# Nanobody mutations against an iron-sulfur cluster assembly accessory protein, position by position

The target is an iron-sulfur cluster assembly accessory protein from Armatimonadota, possibly one domain of it.

Target sequence: MSEMTLDRNIETTPSIVTLTPAAISQVRYLLQKKGNPALGLRLGVKGGGCSGLSYVMNLEENPTEKDHTYEVEGVRVFVDKKSATFLEGVTLDYSTRNLLEGGWVWSNPNAARGCGCGTSFTPK

Starting nanobody (VHH), the first reference: QVQLVESGGGLVRTGGSLRLSCAASGSLSSFYLVKWYRQAPGLQREWIATIGSRGLTDYASSVEGRFTGSRENEETVYLYLNNLEPEDTAVYYCEVYDMIRDRSYWGQGTQVTVSS

Both chains are numbered sequentially from the first residue shown. All structures and binding effects here come from computation; nobody has measured them.

## Y32 in CDR1 and Y97 in CDR3

The first mutant is Y32F + Y97H, made on the starting nanobody. Binder Y32 sits in CDR1 and lies against target E60. Binder Y97 sits in CDR3 and lies against target K34. The first mutation removes a hydroxyl and keeps the ring; the second swaps a large aromatic for a smaller, more polar one.

Per the model, binding after Y32F + Y97H moves downward relative to the reference, which stays as it was. Neither new side chain gets a placement sure enough to read contacts from. A plausible reason is that histidine offers K34 less nonpolar surface than tyrosine, but with two mutations made together the blame can't be assigned.

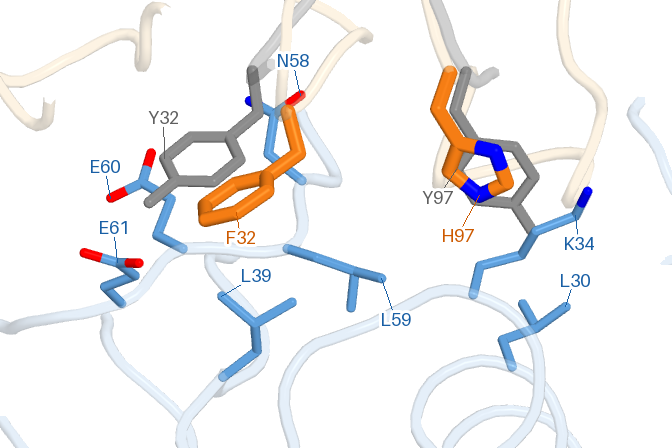
Close-up of Y32F + Y97H laid onto the earlier design's pose, with the old side chains in gray, the new ones in orange and target residues including K34, L59 and E60 in blue. Throughout, dashed lines are the polar contacts of just the one model drawn; only those that persist from model to model count as bonds in the text.

The next mutant is Y97I alone. The tyrosine still rests on target K34, and isoleucine would put a branched, nonpolar chain there with no ring.

The predicted effect of Y97I is unfavorable for binding, by a plain margin, and the reference is kept. The model gives no trustworthy position for I97. Since isoleucine is amply nonpolar, the missing aromatic ring is the likelier problem: a flat ring can lie well against a lysine side chain.

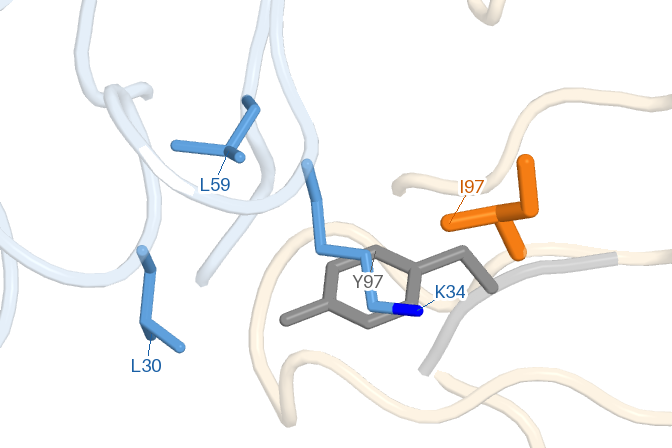
Close-up of Y97I laid onto the earlier design's pose, with target residues L30, K34 and L59.

Next comes Y97F, which keeps the ring and drops only the hydroxyl. Before the mutation, the binder residue touches target K34 and little else.

The Y97F mutant is predicted to associate more readily than the reference, a plain gain, and it becomes the new reference. F97 still covers K34 and now also reaches target L30. Losing a polar group probably helps the ring sit beside that leucine.

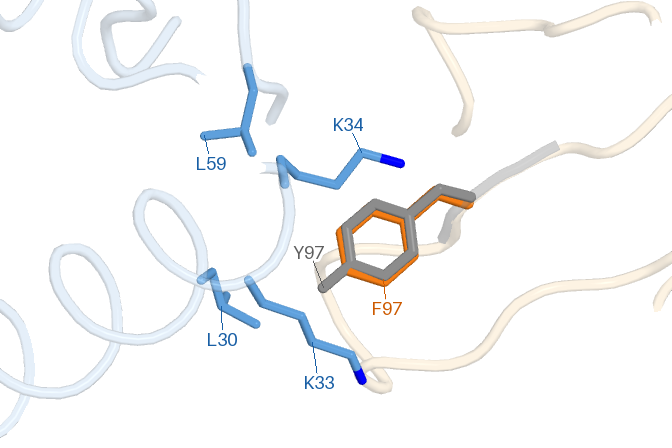
Close-up of Y97F, with target residues L30, K33, K34 and L59.

## R54 in CDR2, and positions 30, 32 and 33 in CDR1

R54P changes the CDR2 arginine. In the reference, binder R54 forms a salt bridge with target E60 and lies against target T64, though it also sits near target R42, which carries the same charge.

Flag on R54P: a large predicted loss of affinity, so the reference stands. P54 has no confidently modelled position. Proline can't carry the positive charge that pairs with E60, which probably outweighs any relief from moving away from R42.

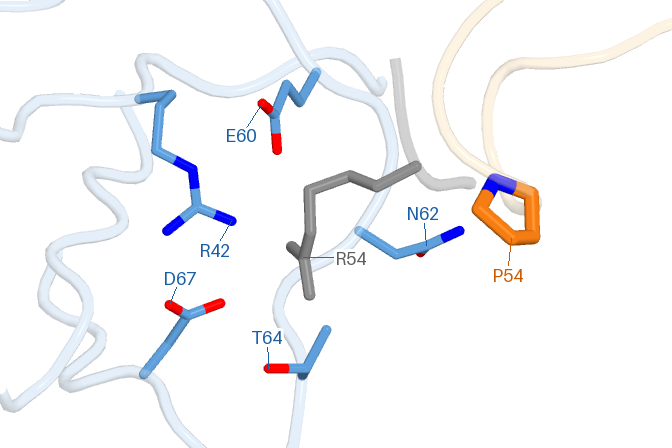
Close-up of R54P laid onto the earlier design's pose, with target residues R42, E60, N62, T64 and D67.

L33I is a quiet-looking swap in CDR1. Binder L33 rests against target L39, and isoleucine has the same size and the same nonpolar character, with its branch moved closer to the backbone.

L33I is probably a much worse binder by prediction, and it isn't carried forward. No reliable contacts can be read for I33. Size and polarity are unchanged, so shape is the remaining suspect, and the contacts don't settle it.

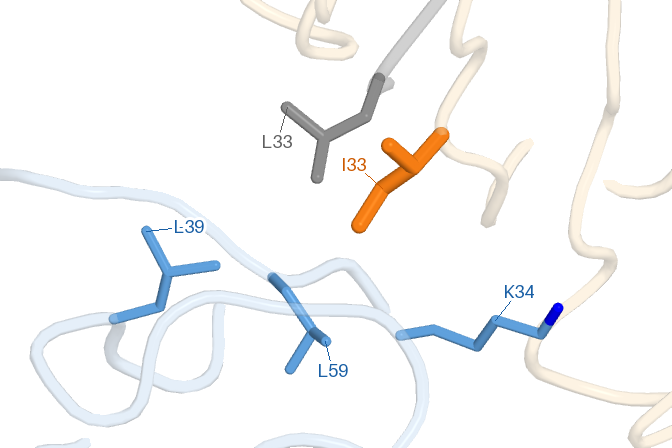
Close-up of L33I, with target residues K34, L39 and L59.

Y32K + L33F changes two CDR1 neighbors. In the current reference, binder Y32 lies against target N58, while L33 still rests on target L39. The mutations put a charged, flexible chain at 32 and a bulkier aromatic at 33.

By the model's reckoning, the Y32K + L33F mutant is a far weaker binder than the reference, which remains in place. Both new residues lack a dependable placement. Lysine gives up the tyrosine's aromatic surface and phenylalanine needs more room than leucine; either could contribute, and this mutant can't separate them.

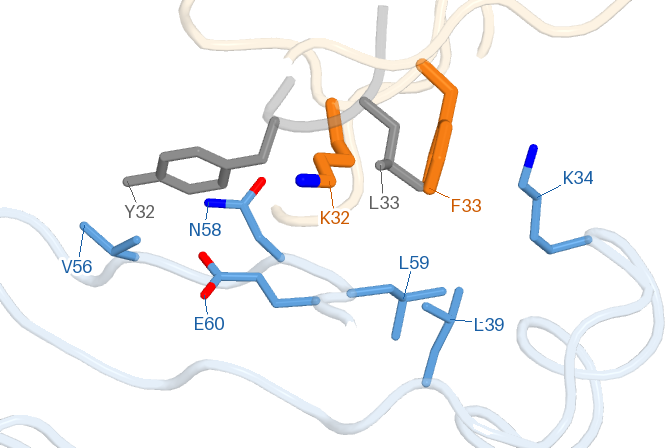
Close-up of Y32K + L33F, with target residues including L39, V56, N58 and E60.

S30L + F97Y pairs a CDR1 mutation with a return to tyrosine in CDR3. Binder S30 has no lasting contact with the target. Binder F97 covers target L30 and K34.

Per the model, binding moves sharply downward with S30L + F97Y, and the reference holds. The new side chains aren't placed with confidence. Restoring the hydroxyl at 97 probably costs something, as Y97F gained by removing it, but the share owed to the greasy leucine at 30 is unknown.

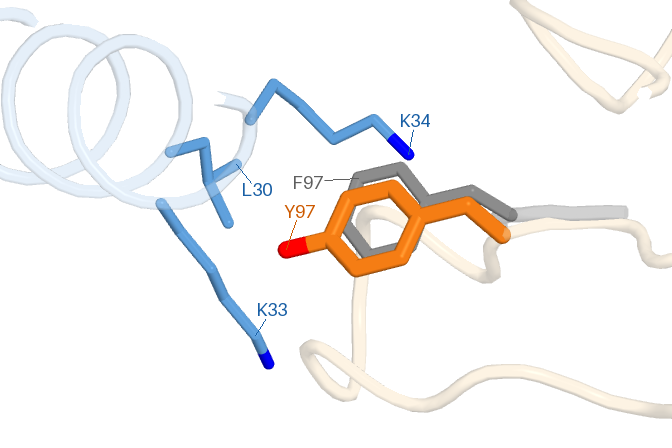
Close-up of F97Y laid onto the earlier design's pose, with target residues L30, K33 and K34.

S30P takes position 30 alone. The serine it replaces makes no steady contact with the target.

The computed effect of S30P is strongly unfavorable for binding, and the reference is unchanged. With no contact to lose and no sure pose for P30, the likely cause is indirect: proline restricts the backbone, which may disturb the CDR1 loop.

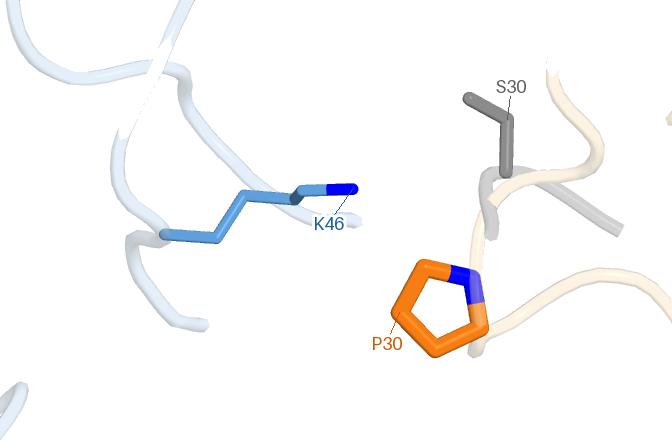
Close-up of S30P laid onto the earlier design's pose, with target residue K46.

## M99 in CDR3, L56 and R54 in CDR2, and E95

M99I goes to the middle of CDR3. Binder M99 is buried among target L30, L41, M57, N58 and L59, a largely nonpolar pocket. Isoleucine is also nonpolar, but shorter and stiffer.

The M99I mutant is predicted to associate less readily than the reference, by a plain margin, and is dropped. I99 can't be placed confidently. Methionine's longer, more flexible chain probably fills this pocket better.

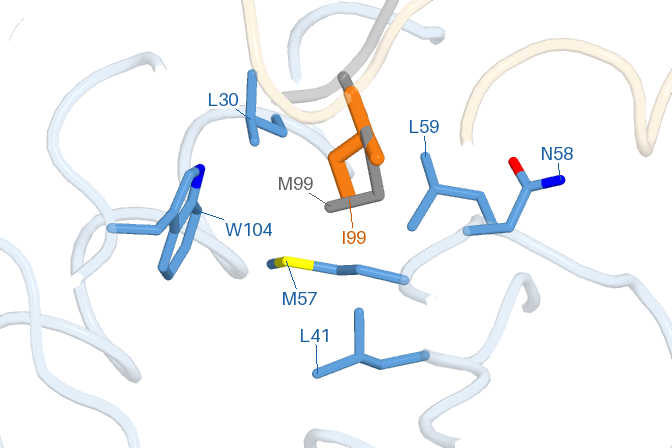
Close-up of M99I, with target residues L30, L41, M57, N58, L59 and W104.

L56P is in CDR2. Binder L56 only grazes target E61, an acidic residue that offers a leucine little.

Flag on L56P: a possible affinity gain, plain in size by the model's estimate, and the mutant becomes the new reference. P56 makes no steady contact with the target in this pose, so the contacts don't explain the improvement. A stiffer loop is one possibility, no more.

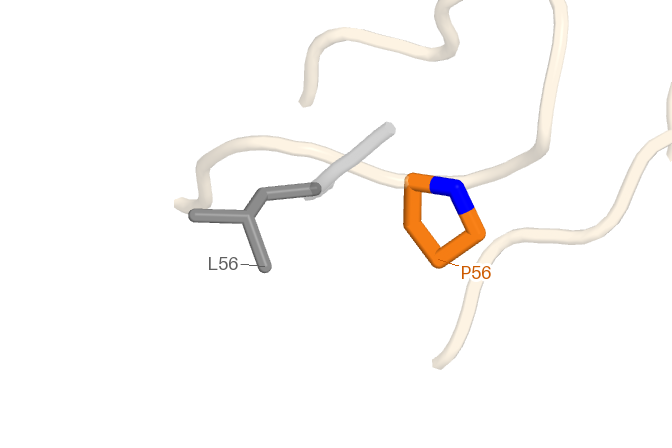
Close-up of L56P, with the old binder laid onto the new pose and no target residue near enough to be drawn.

R54Y + E95Q removes a charge from each of two binder residues. R54 lies against target T64, with target R42 close by; E95, at the start of CDR3, forms a salt bridge with target K34.

R54Y + E95Q is probably a much worse binder, according to the model, so the reference stays. Neither Y54 nor Q95 has a pose worth interpreting. Lost charge is the common thread, though the pairing hides which loss matters.

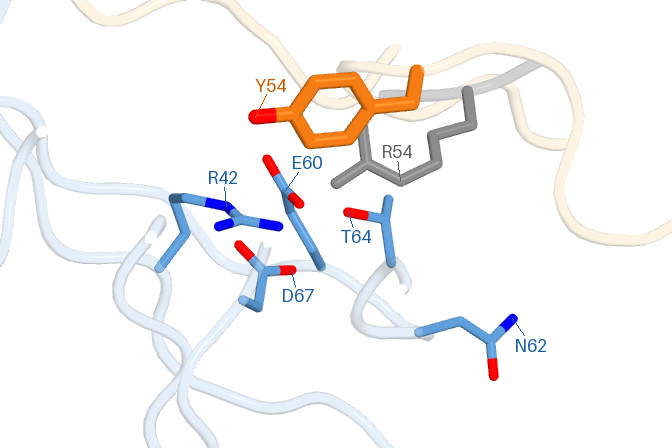
Close-up of R54Y, with target residues R42, E60, N62, T64 and D67.

## S104 and R101 in CDR3, and positions 30 and 33 in CDR1

S104T adds one methyl group near the end of CDR3. Binder S104 just brushes target K34.

By the model's reckoning, the S104T mutant is about as good a binder as the reference, which is kept. T104 brushes K34 in the same way. Elsewhere, binder Y32 now lies against target V56 and R54 pairs with target D67, while the salt bridge from E95 to K34 disappears. These changes may roughly cancel.

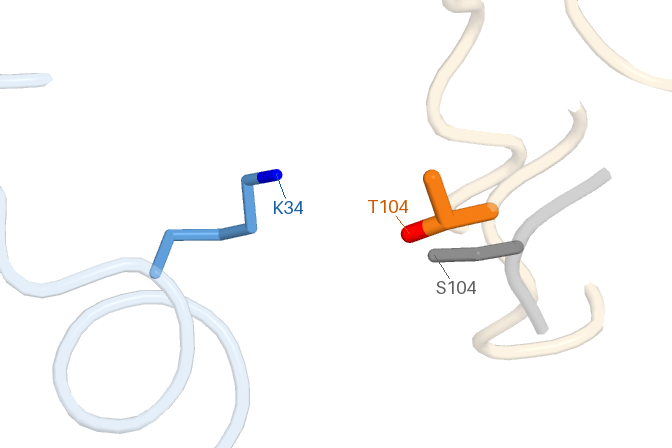
Close-up of S104T, with target residue K34.

S30A trims the CDR1 serine to its smallest nonpolar relative. In the current reference, binder S30 lightly touches target M57 and N58.

Per the model, binding after S30A moves neither up nor down to any real extent, and the reference remains. A30 keeps a light touch on M57 and loses the one on N58. The serine hydroxyl probably does little here.

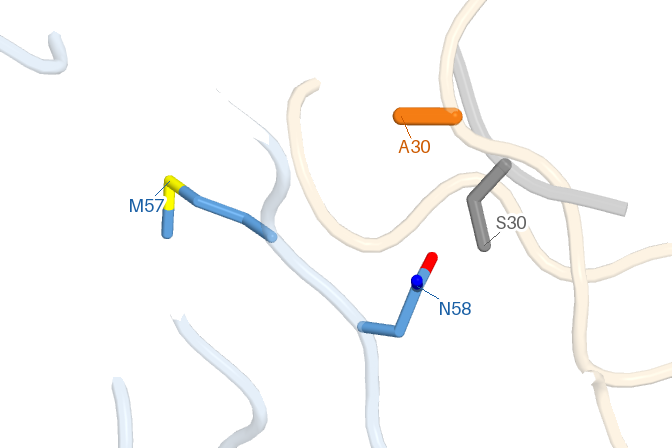
Close-up of S30A, with target residues M57 and N58.

L33Q + R101Y joins a CDR1 mutation to a CDR3 one. Binder L33 makes only slight contact with target K34, L39 and E61. Binder R101 does the same with target L100, E101 and G102.

The predicted effect of L33Q + R101Y is highly favorable for binding, and this mutant becomes the new reference. Q33 hydrogen-bonds to target E61 and lies against E60; Y101 hydrogen-bonds to the backbone of L100 and covers E101 and G102. The whole pose also shifts, bringing binder F31 onto target R42, V56 and M57 and moving K35 and R54 away from like charges on K34 and R42. A polar side chain plausibly suits the acidic pair E60 and E61 better than leucine, but the gain can't be divided between the two mutations.

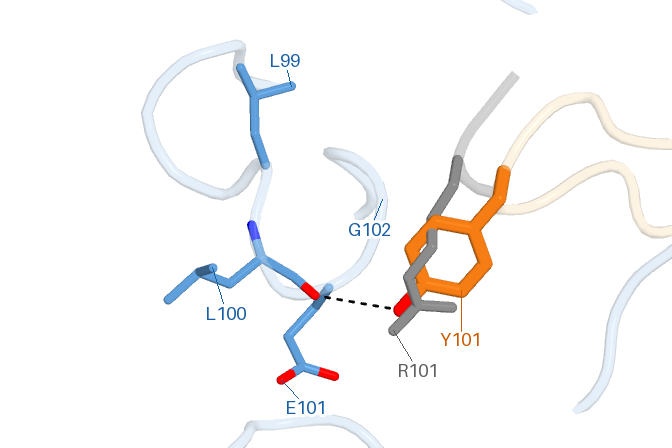
Close-up of R101Y, with target residues L99, L100, E101 and G102.

## F97 and D98 in CDR3

F97L replaces the ring at 97 with a nonpolar chain. Binder F97 now covers target K34 and L59, and its backbone hydrogen-bonds to N58.

The F97L mutant is predicted to associate far less readily than the reference, which stays. L97 has no trustworthy placement. Leucine is nonpolar too, so the loss probably reflects the missing aromatic surface, in line with Y97I.

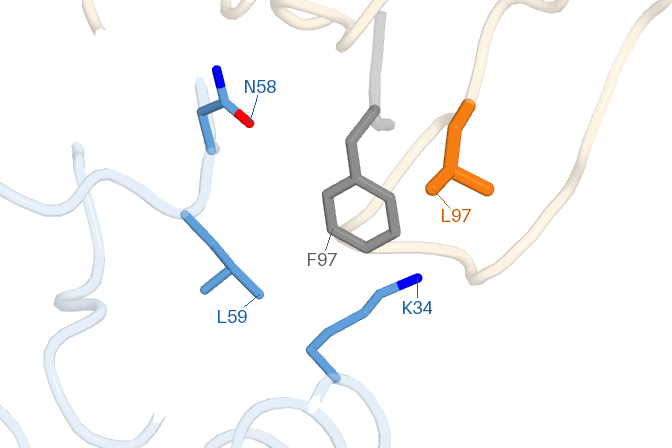
Close-up of F97L, with target residues K34, N58 and L59.

D98S removes a negative charge next door. Binder D98 only grazes target N58.

Flag on D98S: a large expected loss of affinity, leaving the reference in place. S98 has no steady contact, and binder F31 loses its hold on target R42, M57 and N58. The slight contact at 98 can't explain so large a drop; D98 may instead help keep the binder in the pose that F31 needs.

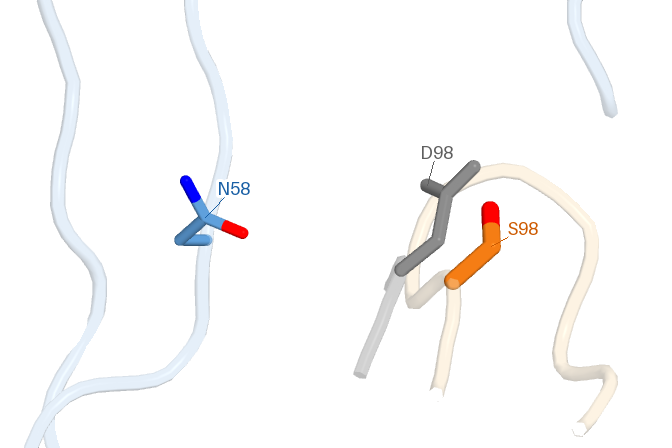
Close-up of D98S, with target residue N58.

The best design overall is therefore the L33Q + R101Y mutant, which also carries Y97F and L56P. It is predicted to bind far better than the starting nanobody.

Final nanobody: QVQLVESGGGLVRTGGSLRLSCAASGSLSSFYQVKWYRQAPGLQREWIATIGSRGPTDYASSVEGRFTGSRENEETVYLYLNNLEPEDTAVYYCEVFDMIYDRSYWGQGTQVTVSS

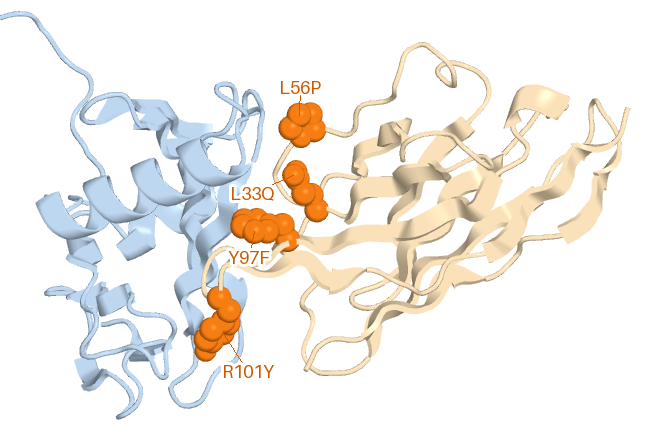
The whole final complex, with the target in pale blue, the binder in pale orange and the side chains that differ from the start as orange spheres.

## What this target wants from a binder

The predictions favor a nonpolar, aromatic center. Phenylalanine is the best residue tried at binder 97, against target K34 and L59; tyrosine ranks lower, and isoleucine and leucine lose out despite being nonpolar. M99 fills the pocket formed by target L30, L41, M57, N58, L59 and W104, and shortening it to isoleucine is disfavored. F31 adds a second ring over R42, V56, M57 and N58.

Around that center, charge and polarity matter. Keep arginine at binder 54: in the final model it pairs with target D80 and hydrogen-bonds to S83 and the V45 backbone, and both replacements rank far lower, though tyrosine was tried only alongside E95Q. K35 pairs with target E61, and D102 with K33. Glutamine at 33 and tyrosine at 101 look favorable beside E60 and E61, and L100 to G102, but only as a pair. D98 is worth keeping even though its own contacts don't show why.

Proline depends on the site: it is favored at 56, where it lies against target N62 and T64 in the final model, and strongly disfavored at 30 and 54. Position 30 tolerates alanine, and 104 tolerates threonine. Y32 is best left alone for now, since both of its replacements were tried only in company.